Researcher: The target's only cysteine lies in a loop at the site facing the binder. What makes a good partner for that surface? The target is a rhodanese domain-containing protein from Poales: MASTATSSSDKEQALPTIDADQAHALLSSGHGYVDVRMQEDFDKGHSPGARNVPYYLSVTPQGKEKNPRFVEEVAALFGKDDVFIVGCNTGNRSRFATADLLNAGFKNARNLQGGYRSFLQSANQQPAQEP

The starting design is a 67-residue helical minibinder: SEAEILRMTRGELERRLAVLEQVRSDMTDNNIQALFGPSPEHAPIRRAFADNYAEIMAIKRRLKALQ

Co-folded model of the target and the binder:
């Protein structure tokens, strides 16, 4: 592993990351979930109790628009010491969102590896299982 | 295709739109830097994203026209 490539600047980007089983456990314990997908995706289905704070307001062939109030909107929902999940569809957009939150002092934000898709797959409880 | 969209019912359009929006969400997650980076090797993913987005917009226009 190239720890030099992940050295000082990437150490700040070494994200606290959880898998879907850990996410289910955190939700069962009453911890929050910040869903950073665009609202249209959130409205079609989301983790129980999730709150939608889009990281990008739009992503089109012409460009992307970050939510300029992303950190402020999360701060309205959670305190800096709160443990909460940060998830998108597959877990990569939420890496950037988690990094921004860590830089803003949300030291217990947790990136969900595999995103909402893995959350659904790991639900061993019926009936969310695909045939 | 635009011709296919004109033949589809509202329900078919809504289901197709849901699939296309999920694909858009996946491409955003997996390719955000490649979508807006300068590398020519990522031109196919940029074209795929643009094609997906164009169909989404066409379906949204059609659904609005059917209201």
């Amino acid at each position: 592993m190239a720890s030099t490539a992940t050295s000082s600047s990437d150490k700040e980007q070494a994200l606290p990351t959880i898998d879907a089983d850990q996410a289910h456990a955190l939700l069962s314990s009453g911890h929050g979930y910040v869903d950073v997908r665009m609202q249209e995706d959130f409205d079609k289905g989301h983790s129980p109790g999730a709150r939608n704070v889009p990281y990008y307001l739009s992503v089109t062939p012409q460009g992307k628009e970050k939510n300029p109030r992303f950190v402020e909107e999360v701060a309205a929902l959670f305190g800096k010491d709160d443990v909460f999940i940060v998830g998108c569809n597959t877990g990569n957009r939420s890496r950037f969102a988690t990094a921004d939150l860590l830089n803003a002092g949300f030291k217990n934000a947790r990136n969900l590896q595999g995103g909402y898709r893995s959350f659904l797959q790991s639900a061993n409880q019926q009936p969310a299982q695909e045939p | 295709s635009e011709a296919e969209i004109l033949r589809m019912t509202r329900g078919e359009l809504e289901r197709r739109l849901a699939v296309l929006e999920q694909v858009r969400s996946d491409m955003t997650d997996n390719n955000i830097q490649a979508l807006f980076g300068p590398s020519p090797e990522h031109a196919p993913i940029r074209r795929a994203f643009a094609d997906n987005y164009a169909e989404i917009m066409a379906i949204k226009r059609r659904l609005k026209a059917l209201q």

Modeller: The structures here are computed models of the two proteins together, and every outcome is predicted from them, not measured. From the binder's second helix, Asp29 rests against target Cys88, hydrogen-bonds to the loop that follows, and forms a salt bridge with target Arg93. Binder Ile32 and Phe36, with Phe49 and Tyr53 from the third helix, cover the target's stretch from Val59 to Lys64.

Researcher: What does F49L/Y53N do in the third helix?

Modeller: It comes out far behind in the prediction. Both rings lie against target Thr60 and Pro61, and the variant cannot be placed reliably. Smaller side chains probably cover this patch poorly, though the edits cannot be judged separately.

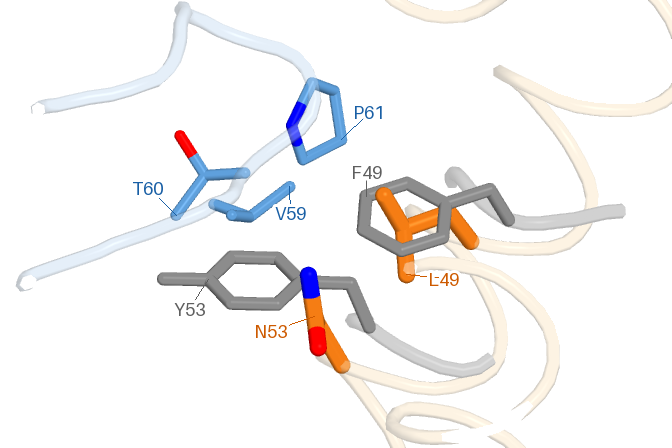
F49L/Y53N beside target Val59, Thr60 and Pro61, with old side chains gray, new ones orange and target residues blue. Each close-up shows one of several predicted models, with close polar atoms joined by dashes; only those that persist from model to model count as bonds in the text.

Researcher: And K60R, further along that helix?

Modeller: This is expected to be a stronger binder, and it becomes the parent. Lysine and arginine both form a salt bridge with target Glu40. Arginine's broader charged group may pair more favorably, but the contacts show no difference.

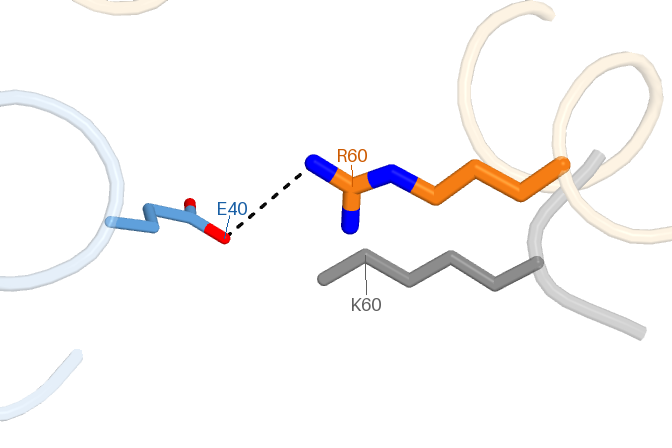
K60R beside target Glu40.

Researcher: How does Q22N/S25Y fare in the second helix?

Modeller: It is predicted to destabilize the complex greatly. Position 22 only grazes the target either way. Binder Tyr25 exchanges serine's hydrogen bond to target Asn89 for one to target Asp41, while binder Asp26 and Asp29 lose contacts with the cysteine loop. The large ring may be wedging the helix away.

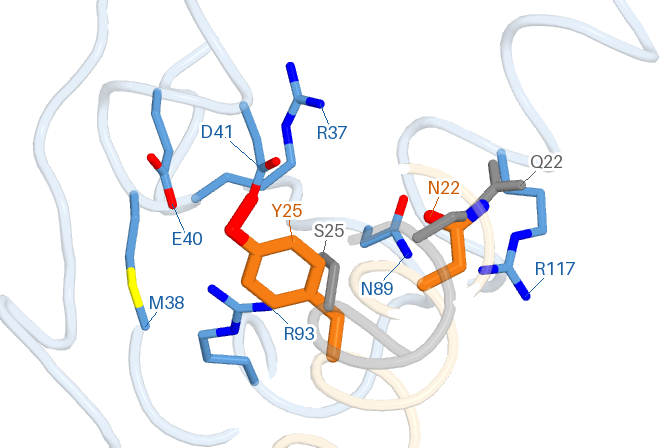
Q22N/S25Y near target Asp41, Asn89 and Arg117.

Researcher: What about F36V, at that helix's end?

Modeller: Expect a weaker binder. Phenylalanine spans target Val59, Gly63 and Lys64, whereas valine reaches only Lys64. A new backbone hydrogen bond from binder Ile32 to that lysine apparently cannot compensate.

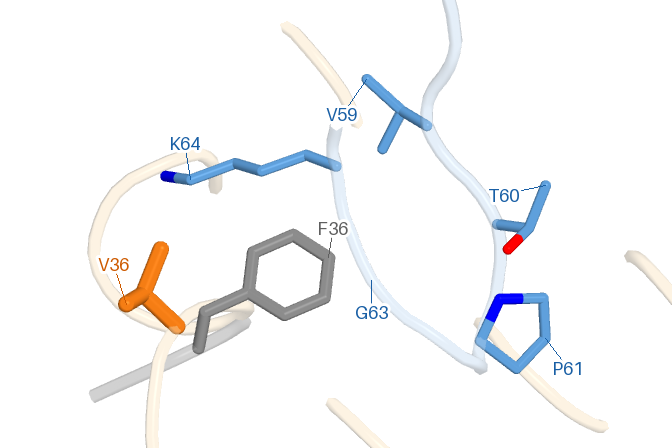
F36V beside target Val59, Gly63 and Lys64.

Researcher: What happens with Y53H/R60K?

Modeller: It comes out ahead in the prediction and becomes the parent. Histidine keeps tyrosine's contacts with target Thr60 and Pro61, and lysine keeps the bridge to target Glu40. Binder Arg24 leaves the backbone of target Val59 and pairs with target Asp41, while binder Thr28 and Ile32 lose some packing. With lysine restored, only Y53H differs from the start, so histidine earns the credit, perhaps by letting the helices settle differently.

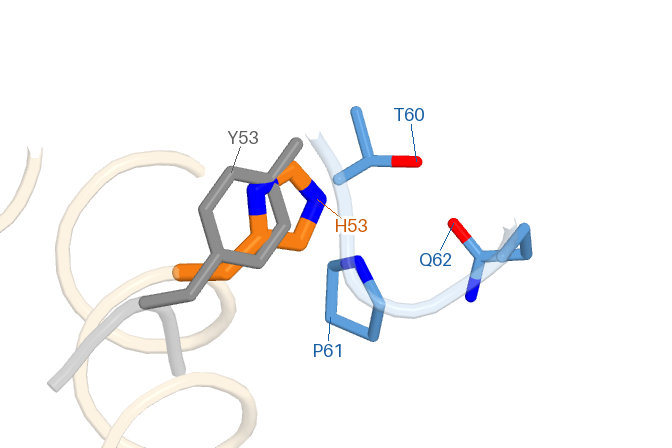
Y53H beside target Thr60, Pro61 and Gln62.

Researcher: And Q22L/S25A, back in the second helix?

Modeller: That pair is predicted to destabilize the complex. In this parent, Gln22 and Ser25 both hydrogen-bond to target Asn89, and the serine also bonds to target Arg93. Leucine makes no lasting contact and alanine merely touches the asparagine, so the lost polar groups are a plausible cause.

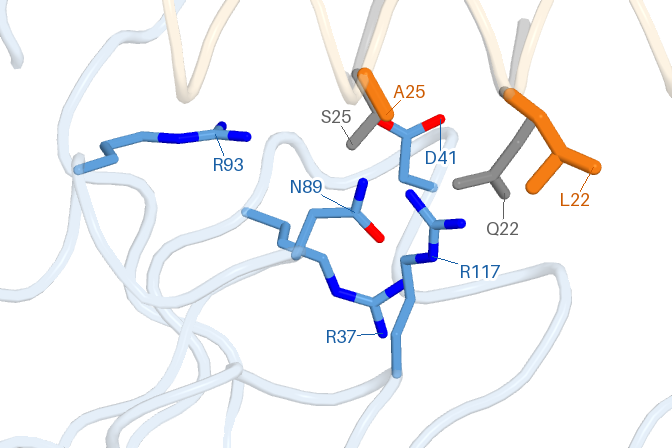
Q22L/S25A near target Asn89, Arg93 and Arg117.

Researcher: What does I32Q do, later in that helix?

Modeller: It is expected to be a much weaker binder. Isoleucine nestles among target Tyr56, Val59 and Lys64. Glutamine hydrogen-bonds to the tyrosine and lysine and touches target Phe96, but leaves the valine. Burying an amide means stripping away its water, a cost the new bonds probably fail to repay.

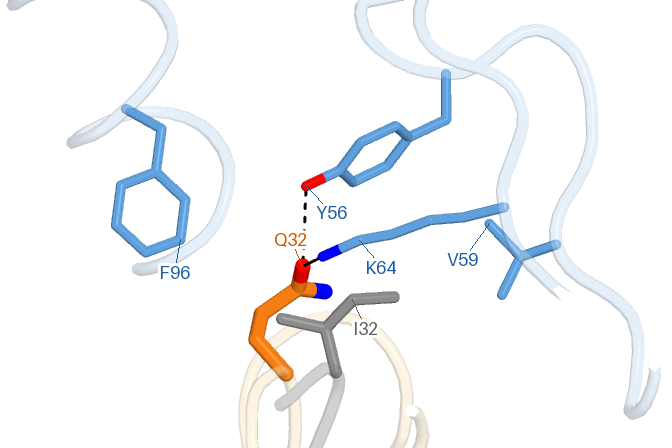
I32Q among target Tyr56, Val59, Lys64 and Phe96.

Researcher: How about E21P/S25D, also in the second helix?

Modeller: The prediction puts it behind. Proline touches target Lys44 but loses glutamate's salt bridge to it, and may distort the helix. Aspartate turns serine's hydrogen bond with target Arg93 into a salt bridge, yet sits near the like charge of target Asp41. This trial alone cannot divide the blame.

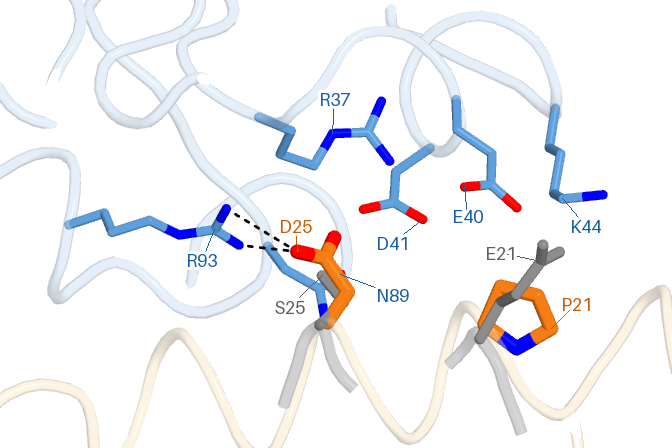
E21P/S25D near target Asp41, Lys44 and Arg93.

Researcher: What of S25Y/F49Y, across both helices?

Modeller: A far weaker binder is expected. The parent's Ser25 bonds to target Asn89 and Arg93, and its Phe49 covers target Val59 through Pro61. The variant has no dependable placement, so crowding at either position is only a guess.

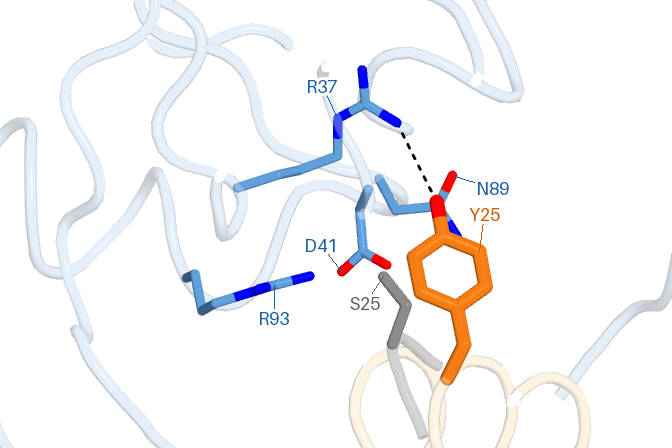
S25Y near target Asp41, Asn89 and Arg93.

Researcher: And the neighboring pair S25Y/D26S?

Modeller: It falls far behind in the prediction, with its position on the target uncertain. Besides replacing the small serine, it removes binder Asp26, which bonds to target Asn89 and pairs with target Arg117. Every variant carrying Tyr25 fares badly, suggesting limited room, although that edit never appears alone.

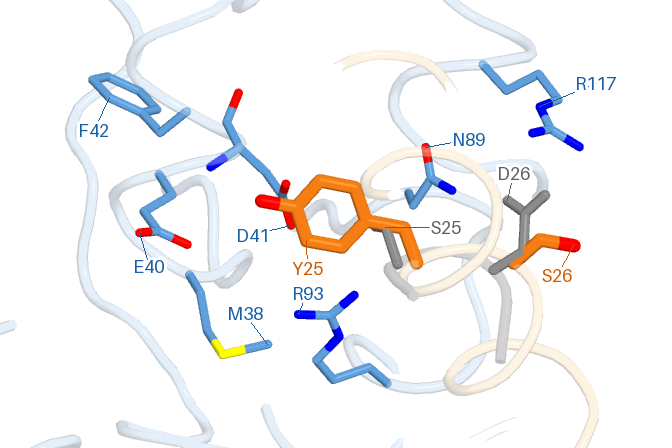
S25Y/D26S laid onto the parent's pose, near target Asp41, Asn89 and Arg117.

Researcher: What does R24Y do, one position earlier?

Modeller: It is predicted to destabilize the complex. Arginine forms salt bridges with target Glu40 and Asp41, while tyrosine hydrogen-bonds to the backbone of target Val59. Binder Ser25 and Thr28 also lose contacts with target Arg93. The acidic patch seems to prefer a positive partner.

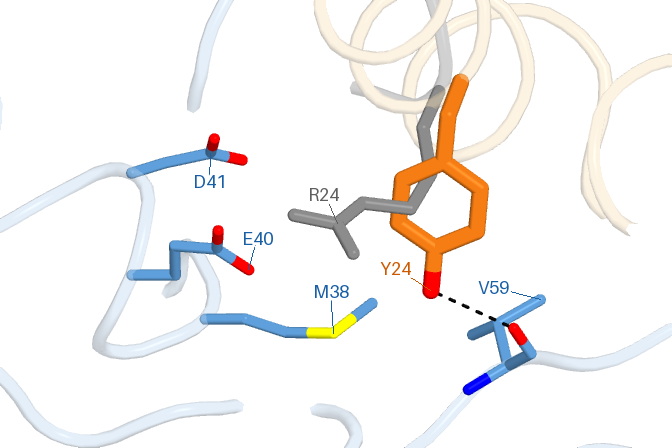
R24Y near target Glu40, Asp41 and Val59.

Researcher: And E21D?

Modeller: The prediction is essentially unchanged, and the parent stays. Either acid pairs with target Lys44 while lying near the negative target Glu40, so side-chain length appears to matter little here.

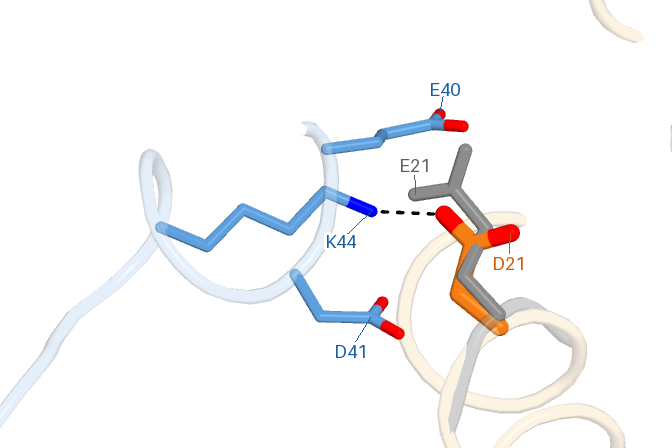
E21D beside target Glu40, Asp41 and Lys44.

Researcher: How does Q22E/G37D fare?

Modeller: It is predicted to stabilize the complex, and both edits carry forward. Binder Glu22 keeps glutamine's hydrogen bond to target Asn89 and adds a salt bridge with target Arg117. Binder position 37, in a loop, has no persistent target contact before or after. The added charge pair is the likelier explanation, though it is not isolated.

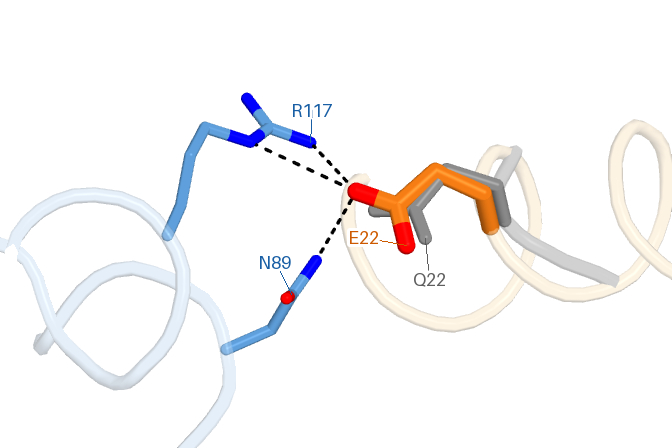
Q22E beside target Asn89 and Arg117.

Researcher: What happens with D26E/F49P?

Modeller: This variant comes out far behind in the prediction, and its arrangement on the target is unresolved. Proline removes the ring covering target Val59 through Pro61 and may kink the third helix. Lengthening binder Asp26 could also disturb its bridge to target Arg117.

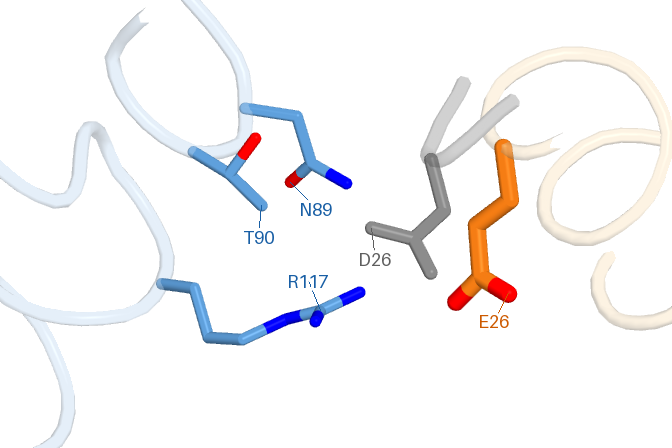
D26E laid onto the parent's pose, near target Asn89, Thr90 and Arg117.

Researcher: And F36H/H53Y?

Modeller: It is expected to be a weaker binder. Binder His36 gains hydrogen bonds to target Thr60, Gly63 and Lys64 but loses phenylalanine's packing against target Val59 and Thr60. Binder Tyr53 touches the same residues as histidine, while binder Glu22 and Ser25 lose hydrogen bonds. Undoing Y53H probably contributes, so the cost of F36H itself is unclear.

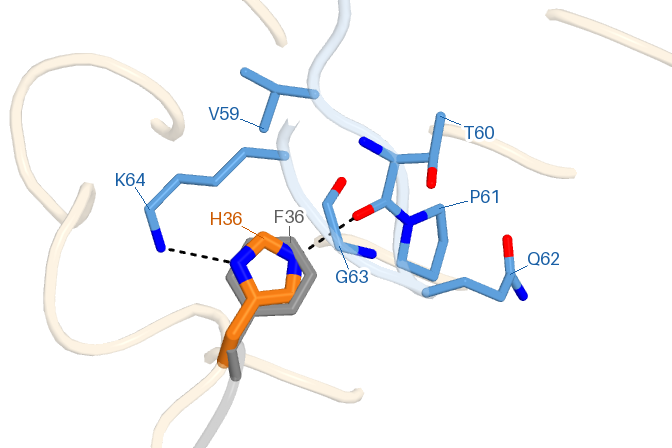
F36H beside target Val59, Thr60, Gly63 and Lys64.

Researcher: What about E22L/S25L?

Modeller: A large destabilization is predicted. Binder Leu22 gives up glutamate's links to target Asn89 and Arg117. Binder Leu25 leans on target Asp41 and Asn89 without serine's bonds to target Arg93. Greasy side chains seem poorly matched to this polar surface.

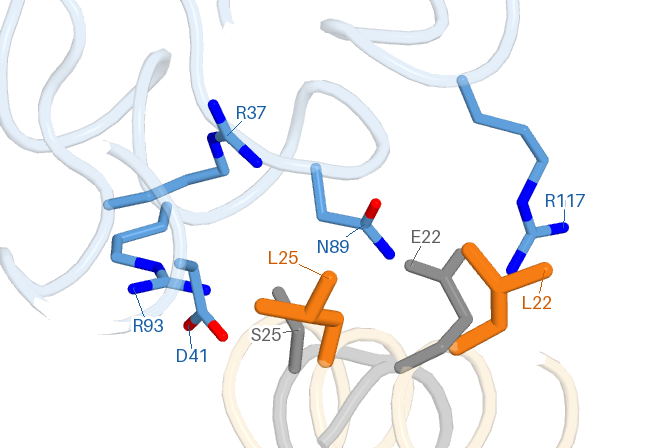
E22L/S25L near target Asp41, Asn89, Arg93 and Arg117.

Researcher: How does T28V/N30E fare, on either side of binder Asp29?

Modeller: It comes out about level in the prediction and is not kept. Valine retains threonine's packing against target Tyr56 and Arg93 and adds target Val59. Glutamate hydrogen-bonds to target Thr90 and Asn92, just as asparagine does. Both seem to do their predecessors' jobs.

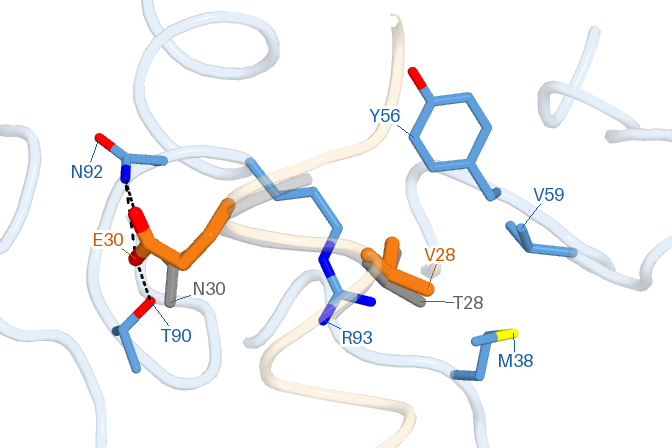
T28V/N30E near target Tyr56, Val59, Thr90, Asn92 and Arg93.

Researcher: And S25D/E41N?

Modeller: No appreciable change is predicted, so the parent stays. Binder position 41, in the third helix, makes no stable target contact either way. Binder Asp25 gains a salt bridge with target Arg93, perhaps offset by repulsion from target Asp41. That tolerance points toward proline as the trouble in E21P/S25D, although the parents differ.

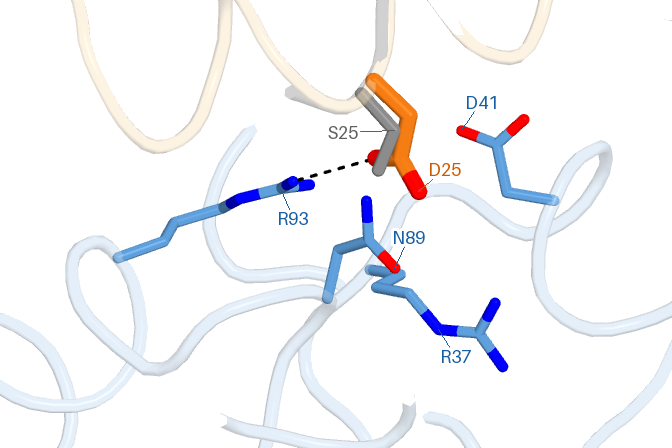
S25D near target Asp41, Asn89 and Arg93.

Researcher: Which design is best overall?

Modeller: The one carrying Q22E/G37D/Y53H, which is expected to be a much stronger binder than the start and has a confidently modeled interface: SEAEILRMTRGELERRLAVLEEVRSDMTDNNIQALFDPSPEHAPIRRAFADNHAEIMAIKRRLKALQ

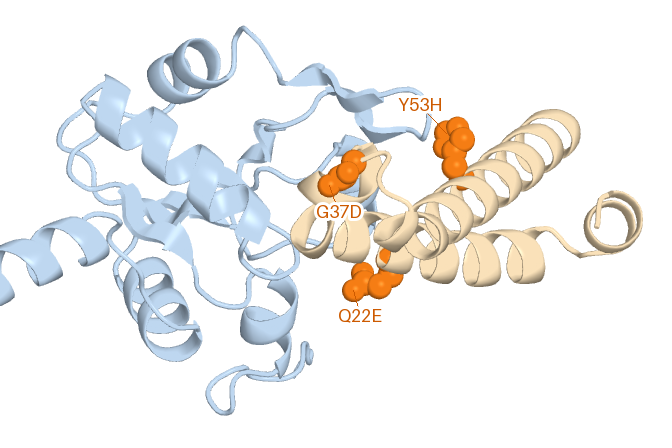
The final complex, with the target pale blue, the binder pale orange and the side chains of Q22E/G37D/Y53H as orange spheres.

Researcher: So what does this target want from a binder?

Modeller: Around the cysteine loop, the predictions favor polar side chains with matched charges. Binder Asp29 sits against the loop and target Arg93, though no trial tests it. Acids at binder positions 22 and 26 meet target Arg117, while binder Arg24 and a positive residue at 60 face the acidic patch of target Glu40 and Asp41. Binder position 25 appears to suit something small and polar, such as serine or aspartate.

Along target Val59 to Lys64, they favor nonpolar cover from binder Ile32, Phe36 and Phe49, with histidine preferred over tyrosine at 53. Binder positions 21, 28 and 30 tolerate replacements that preserve their contacts. The predictions argue against a polar amide at 32, a small side chain at 36 and losing the charge at 24. On the less direct evidence of paired edits, they also disfavor bulk at 25, leucine at 22 and proline within the contacting helices.